The target was a DUF533 domain-containing protein from Clostridium.

Target sequence: MQINEILKTETAKRNFLMGLVFLAKVDGVVDETERTFFLNAASSLQLSSESVNEINSCWNKEVMPEINFDNKEEKLFFILQAVQLCSVDGGYTEKERLFIHELAKKLGLKSDSVEKIEAWVERGIQWQAEGNQLLKMEA

Its site was a largely helical surface with a hydrophobic centre and a polar rim, bordered by the loop at the start of the chain. The binder was a helical miniprotein of 68 residues.

Starting binder sequence: NEVEKLIESTIEILRSGKASKSFVYLALKILVDILEEEAKDREEDDERREFYQELANIFKQPLRSYLQ

The predicted pose of the binder on its target:
Amino acid sequence: MQINEILKTETAKRNFLMGLVFLAKVDGVVDETERTFFLNAASSLQLSSESVNEINSCWNKEVMPEINFDNKEEKLFFILQAVQLCSVDGGYTEKERLFIHELAKKLGLKSDSVEKIEAWVERGIQWQAEGNQLLKMEA
Amino acid sequence: NEVEKLIESTIEILRSGKASKSFVYLALKILVDILEEEAKDREEDDERREFYQELANIFKQPLRSYLQ
């Protein structure tokens, strides 16, 4: 992942973290260890105390805050990371797909661009699974 | 410093076993990215350069298992 290479502004980095935190907080359970990690991550990216406070304030919210980015590369980068994140626990569900497509629509991305990202992520998962199966073949 | 606190908080997440798979995945990806950036920004003779890159490589191993 290339946060500093692609996300050039503090606002873009803050929005990126806030969006991914919301997606990662399944069930809405608040844990001090998890919050401490994200505050340390924001500080390590040299975000201001104001941005750190905003990330911290969204920790308890049940609705994703409005987020945007300055260019198409940043928007695609966010969507790519979001699709990968959603693919981790139990695979990429239809509910998650609909939510991701709504996020991408609000960002002004074309649906076929999102579909290309989704296909690429799926091929990556399949590639890894095939590699693991090679270790189980009869020799 | 801030990178050391990040490493410590990541280890606490792993040790506790309380975080979701999605959260652990996201935390490891962010940690690896920050460690590799810290290593890349240092001079070649800085002992922290090799240390941060080696830590990043270590944390990549469990990261791969979450996509399986």

All structures and effects on binding described here were computed, not measured.

In the starting model, the binder's first helix lay along target Thr33 to Ser44. Its second helix covered target Leu20, Ala24, Phe38 and Leu85 and ran on to the target's N-terminus. Both helices met target Phe37, while the third touched the edge of the site at target Val88.

The first variant combined Y25S and K29S in the second helix. Binder Tyr25 had rested on target Gln84, Leu85 and Val88, and Lys29 had touched target Met1 and hydrogen-bonded to Gln81 and Gln84. Grafting the pair onto the starting design loosened its predicted grip. Ser25 made no lasting contact and Ser29 only grazed Met1. Serine was probably too short to span the gap, although the cost could not be divided between the positions.

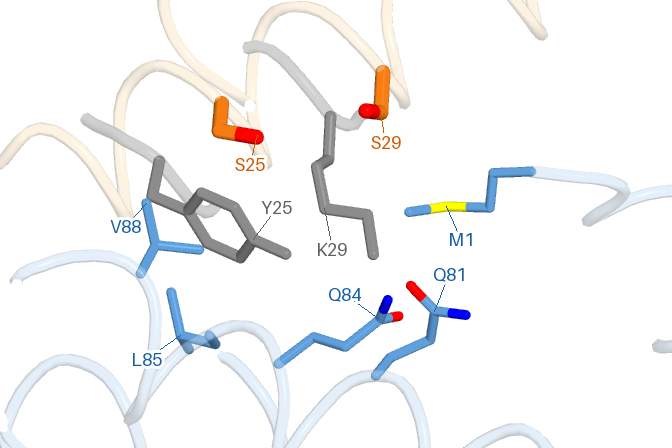
Y25S and K29S beside target Met1, Gln81, Gln84, Leu85 and Val88, with old side chains gray, new ones orange and target residues blue. Dashes in these pictures mark polar contacts in a single prediction; the description keeps to bonds found in a majority of the models.

K40Y replaced a second-helix lysine that formed a salt bridge with target Glu5, and Q68H replaced the terminal glutamine, which brushed target Gln128 and Asn132. Predicted binding showed no real change from the starting design. Tyr40 found no stable partner, and His68 skimmed target Val88 and Ile125. The salt bridge seemed to be worth little, as is common for ion pairs exposed to water.

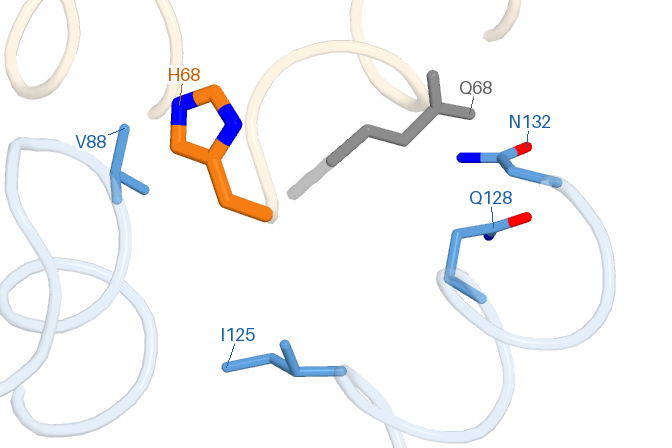
Q68H near target Val88, Ile125, Gln128 and Asn132.

Y25A returned to the tyrosine over target Gln84, Leu85 and Val88. It came with D33S, at a second-helix aspartate that hydrogen-bonded to the backbone of target Gln2 and Ile3. Computed affinity fell below that of the starting design. Ala25 reached only Val88, whereas Ser33 still bonded to the target backbone, at Met1 and Ile3. Loss of the ring was a plausible cause, though it was not isolated.

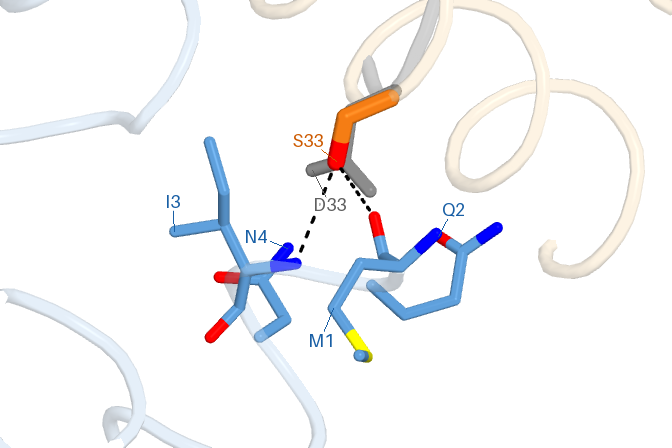
D33S beside target Met1, Gln2, Ile3 and Asn4.

Y25F removed only the hydroxyl from that tyrosine, while E12T changed a first-helix glutamate in faint contact with target Thr33. In the model, this binder held the target about as firmly as the starting design. Thr12 settled against Thr33, and Phe25 kept the tyrosine's partners, suggesting that the ring did the packing and the hydroxyl was dispensable.

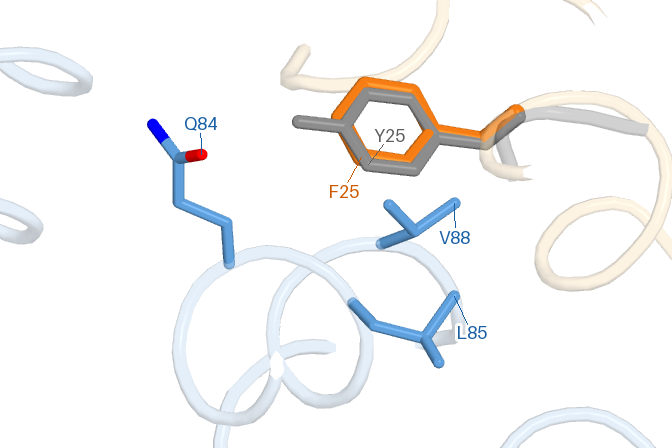
Y25F against target Gln84, Leu85 and Val88.

V3F enlarged a first-helix valine that grazed target Ser44, and D33F replaced the aspartate bonded to the target's N-terminal backbone. The variant was expected to fall short of the starting design in binding. Phe3 lay against Ser44 and Phe33 against target Ile3, Asn4 and Leu45, but the aspartate's hydrogen bonds were gone. Added hydrophobic contact may have been poor compensation for depriving backbone groups of a polar partner.

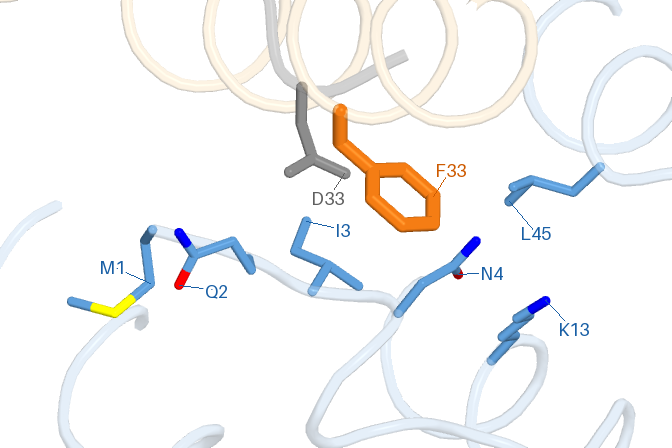
D33F among target Met1, Gln2, Ile3, Asn4, Lys13 and Leu45.

S22R and E37H altered the second helix, where Ser22 had touched target Ala24 and Glu37 had touched target Asn4. Together they tightened the predicted grip, and the variant became the best design so far. His37 stayed on Asn4. Arg22 kept Ala24, hydrogen-bonded to the backbone of target Leu85 and Cys86 while lying against both, and formed a salt bridge with target Glu96. Arginine's long stem and charged, hydrogen-donating tip appeared well matched to this cluster of oxygen atoms.

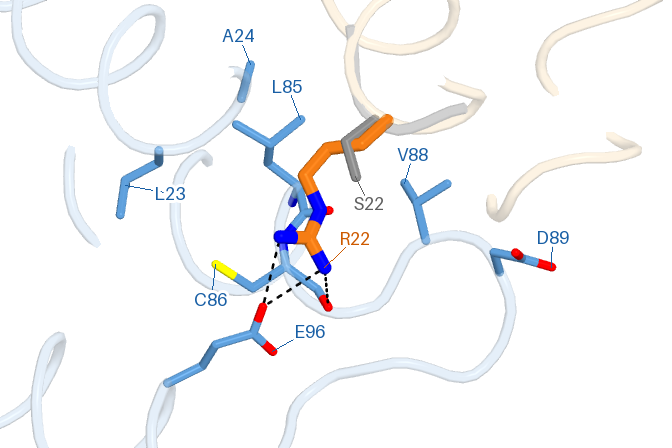
S22R among target Ala24, Leu85, Cys86, Asp89 and Glu96.

On this new background, H37E restored the glutamate beside target Asn4. E2A shortened a first-helix residue that touched target Ser43 and bonded through its own backbone to Ser44. The prediction was level with the best design so far. Ala2 kept both interactions, and Glu37 only brushed Asn4. Since His37 could be removed without evident cost, Arg22 was the likelier source of the preceding gain.

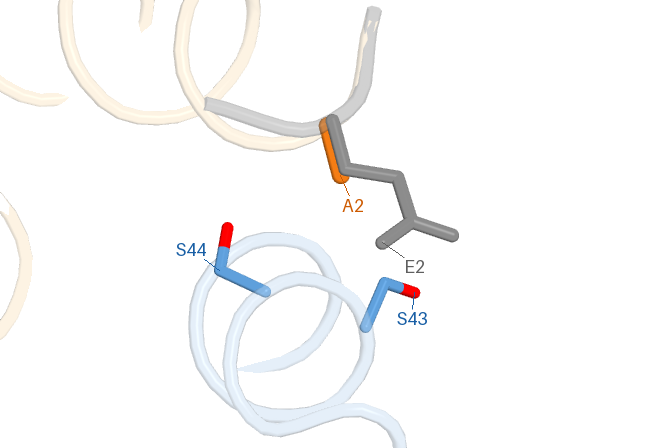
E2A beside target Ser43 and Ser44.

K5L and I13L lay in the first helix, where the backbone of Lys5 bonded to target Asn40 and Ile13 rested on target Thr33 and Phe37. Computed affinity stayed near that of the best design so far. Leu5 preserved the backbone bond, which needed no particular side chain, and Leu13 exchanged Phe37 for target Glu34. Contacts gained elsewhere, including a backbone bond from binder Tyr66 to target Asp89, brought no net benefit.

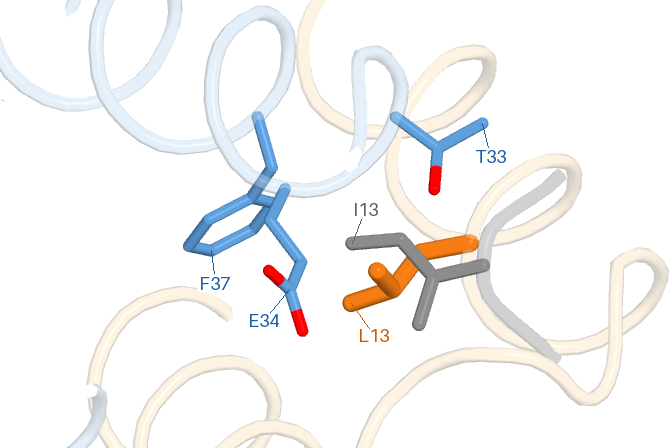
I13L near target Thr33, Glu34 and Phe37.

A27W replaced a second-helix alanine facing target Phe37, and Q68W replaced a terminus that now had no settled contact. The modelled binder held the target far less firmly than the best design so far. Trp27 still met Phe37 and Trp68 reached target Gln128, but the first helix lost hydrogen bonds to target Asn40 and Ser44, and binder Thr10 left Phe37. A bulky indole at position 27 had probably crowded that helix out of place.

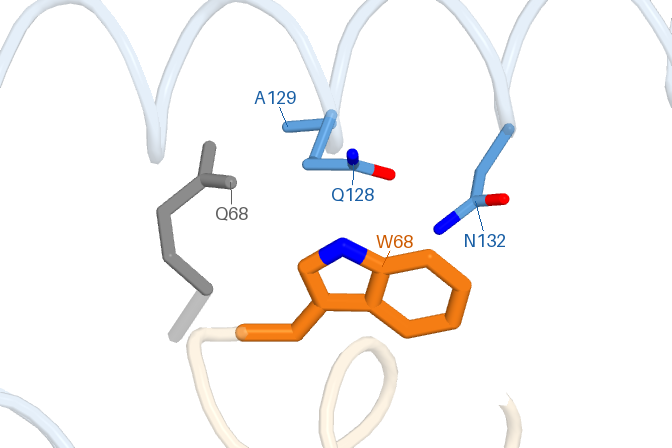
Q68W near target Gln128, Ala129 and Asn132, with the old binder superimposed on the new pose.

A19S added a hydroxyl to a loop residue resting on target Glu34, and L31A trimmed a second-helix leucine with no consistent target contact. The variant was expected to surpass the best design so far in binding, and both replacements were carried forward. Ser19 hydrogen-bonded to Glu34, while Ala31 lightly touched target Phe37. Giving the carboxylate a donor was a reasonable explanation, though the smaller residue at 31 might also have helped the helices settle.

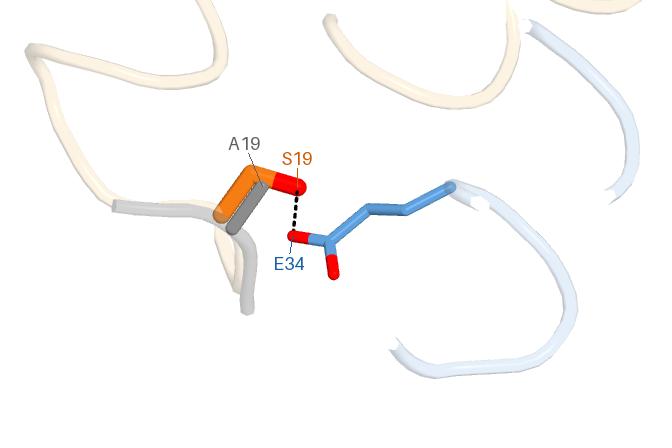
A19S beside target Glu34.

E2K reversed the charge next to target Ser43 and Ser44, and K29P replaced the lysine bonded to target Gln81 and Gln84. Adding them to the best design so far weakened its predicted grip. Lys2 kept Ser43 but lost the backbone bond to Ser44, and Pro29 touched target Met1 instead of the glutamines. Proline, lacking an amide hydrogen, may also have distorted the middle of the second helix.

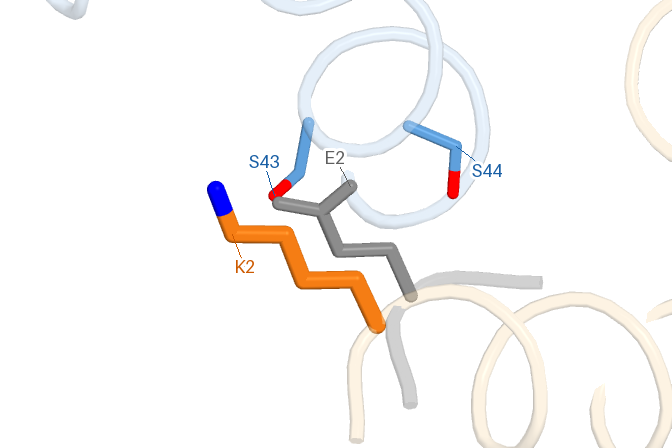
E2K beside target Ser43 and Ser44.

D33N neutralized the aspartate bonded to the backbone of target Ile3, and Y66V shortened a third-helix residue lying on target Val88. Predicted binding was essentially unchanged from the best design so far. Asn33 bonded to the backbone of target Met1 and Ile3, implying that hydrogen bonding mattered more here than charge. Val66 scarcely reached Val88 and binder Leu67 lost it, so this edge seemed to contribute little.

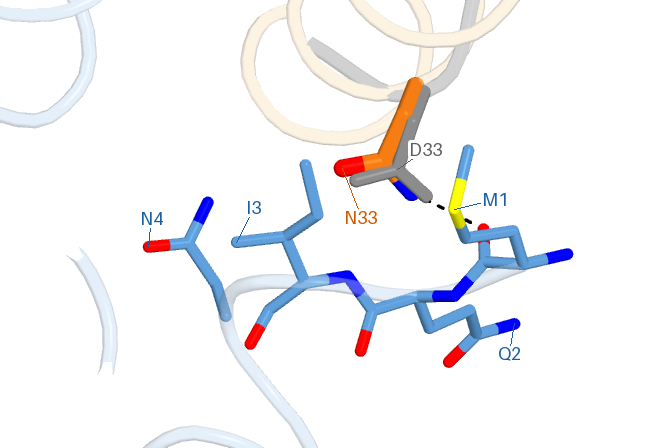
D33N beside target Met1, Gln2, Ile3 and Asn4.

L6T and I30A changed one hydrophobic residue in each of the first two helices. Leu6 had covered target Phe37, Asn40 and Ala41, and Ile30 had covered target Phe37 and Phe38. Computed affinity decreased relative to the best design so far. Thr6 made hydrogen bonds to target Asn40, Ala41 and Ser44 but left Phe37, and Ala30 no longer reached Phe38. The new polar bonds apparently could not make up for poorer burial of the two rings.

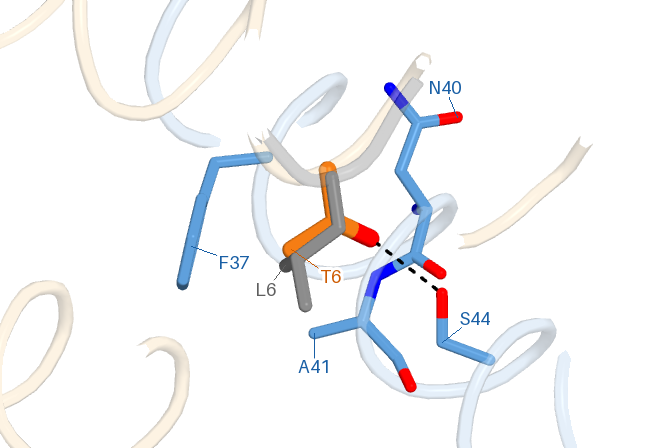
L6T among target Phe37, Asn40, Ala41 and Ser44.

I13R replaced the isoleucine on target Phe37, and F23L replaced a second-helix ring set among target Ala24, Val30, Glu34 and Phe38. The binder was predicted to hold the target much less firmly than the best design so far. Arg13 lay along target Thr33, Glu34 and Phe37, and Leu23 traded Val30 for target Trp59. Meanwhile, target Leu85 lost its hydrogen bond from binder Arg22 and its contact with binder Leu26. A charge beside Phe37 or a shifted second helix could have been responsible, but the contacts did not readily explain so large a drop.

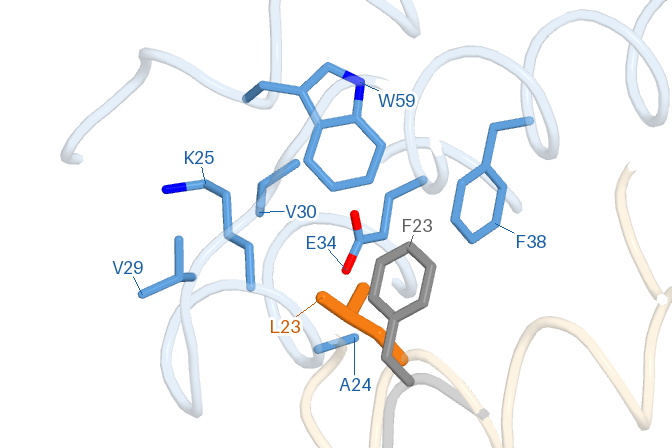
F23L among target Ala24, Val30, Glu34, Phe38 and Trp59.

E2A, beside target Ser43 and Ser44, was next paired with S9T, at a first-helix serine that touched target Thr36 and Phe37 and hydrogen-bonded to Asn40. The variant was expected to roughly equal the best design so far in binding. Ala2 retained the backbone bond and Thr9 retained all the serine's partners, presumably because the hydroxyl remained and the extra methyl had room.

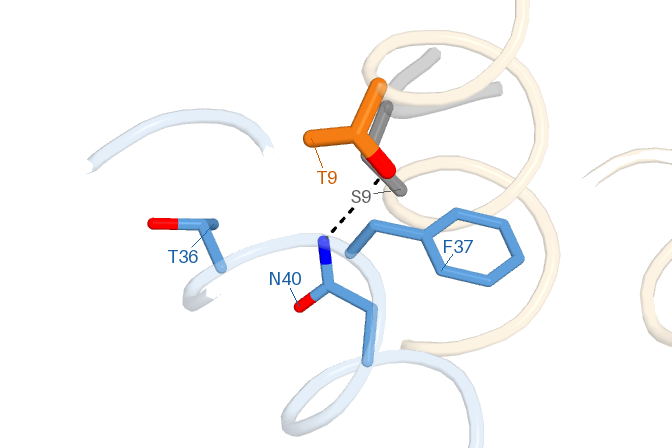
S9T beside target Thr36, Phe37 and Asn40.

V3T and S20T concerned two marginal residues, Val3 just touching target Ser44 and the loop residue Ser20 just touching target Ala24. They left the predicted grip of the best design so far much as it was. Each threonine made the same glancing contact as its predecessor, probably too slight for a modest change to matter.

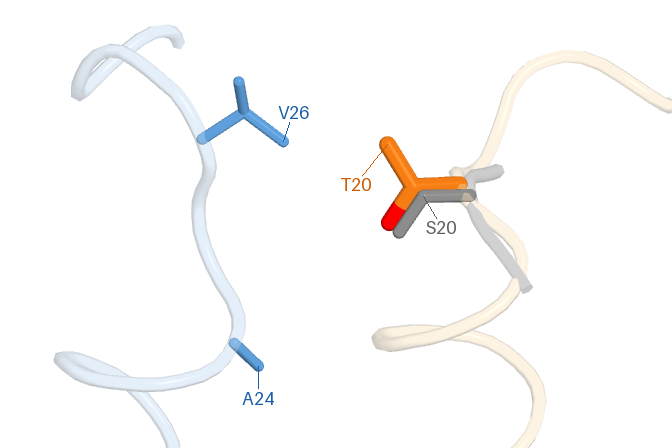
S20T near target Ala24 and Val26.

F23H replaced the ring among target Ala24, Val30, Glu34 and Phe38, while L26M replaced its helical neighbour on target Leu20, Phe38 and Leu85. Modelled binding was on a par with the best design so far. His23 gave up Val30 and Phe38 but hydrogen-bonded to target Asp27, Glu34 and the Ala24 backbone. Met26 kept the leucine's partners and added Ala24, and binder Arg22 left Ala24 and Leu85 while gaining a salt bridge to Asp27. Polar bonds at this acidic rim seemed to offset the lost packing.

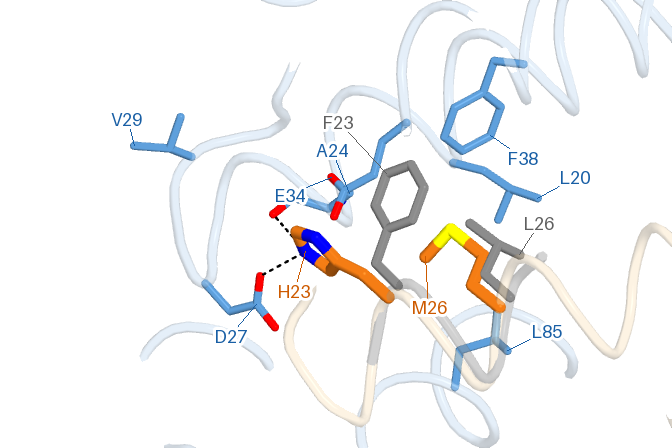
F23H and L26M among target Leu20, Ala24, Asp27, Glu34, Phe38 and Leu85.

E2A and K5D altered two residues whose backbones bonded to target Ser44 and Asn40, respectively. With the best design so far as reference, computed affinity was maintained. Both bonds survived, and Asp5 lay against Asn40 as the lysine had. Tolerance of a charge reversal suggested that position 5 contributed mainly through its backbone.

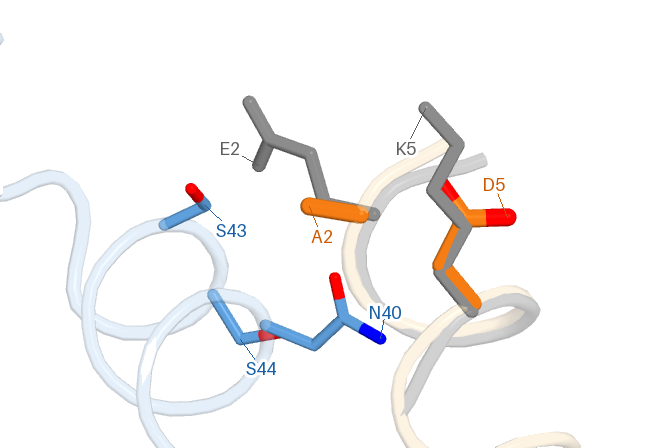
E2A and K5D beside target Asn40, Ser43 and Ser44.

K29Y replaced the lysine bonded to target Gln81 and Gln84, and A31S changed the alanine grazing target Phe37. In the model, the binder held the target about as firmly as the best design so far. Tyr29 leaned on Gln81 without the hydrogen bonds, and Ser31 remained marginal. The lysine's bonds thus appeared replaceable, at least by a large side chain able to pack there.

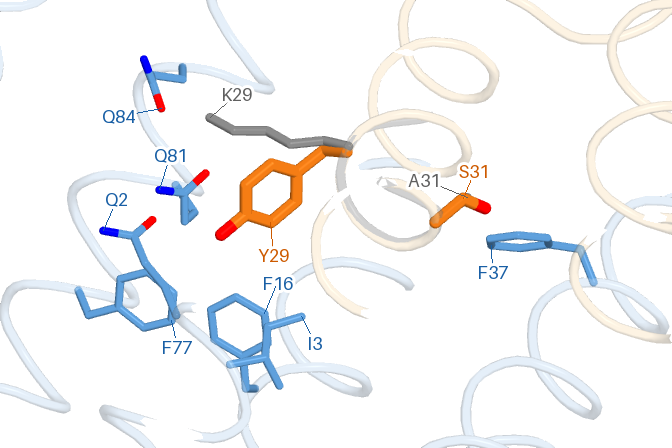
K29Y and A31S near target Phe37, Phe77, Gln81 and Gln84.

The best design overall carried A19S, S22R, L31A and E37H. It was predicted to bind far better than the starting design, and its interface was modelled with confidence.

Final binder sequence: NEVEKLIESTIEILRSGKSSKRFVYLALKIAVDILEHEAKDREEDDERREFYQELANIFKQPLRSYLQ

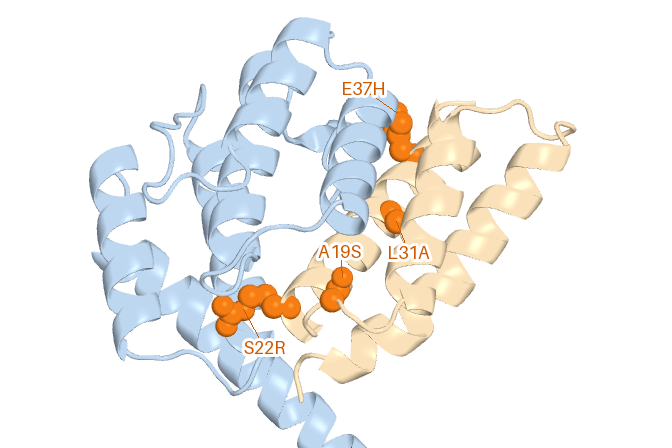
The final complex, with the target pale blue, the binder pale orange and the side chains from A19S, S22R, L31A and E37H as orange spheres.

The predictions favored a hydrophobic centre surrounded by well-placed polar groups. Binder Leu6, Leu26 and Ile30 covered target Leu20, Phe37, Phe38 and Leu85, with a small alanine at 27 and a tyrosine or phenylalanine ring at 25. Binder position 23 suited phenylalanine, or histidine when accompanied by methionine at 26. At the rim, the favored binder had arginine at 22 reaching target Glu96 and nearby backbone, serine at 19 for target Glu34, and aspartate or asparagine at 33 for the target's N-terminal backbone. Binder positions 5, 12, 20, 37, 40 and 66 tolerated the replacements tried.

Because replacements came in pairs, the individual liabilities remained inferences. The predictions disfavored variants with bulk at 27, proline at 29, a small residue at 25 or phenylalanine at 33, as well as shrinking 6 and 30 together or combining arginine at 13 with leucine at 23. Both of the largest predicted losses involved a larger side chain beside target Phe37, where close, nonpolar packing appeared to be the safest choice.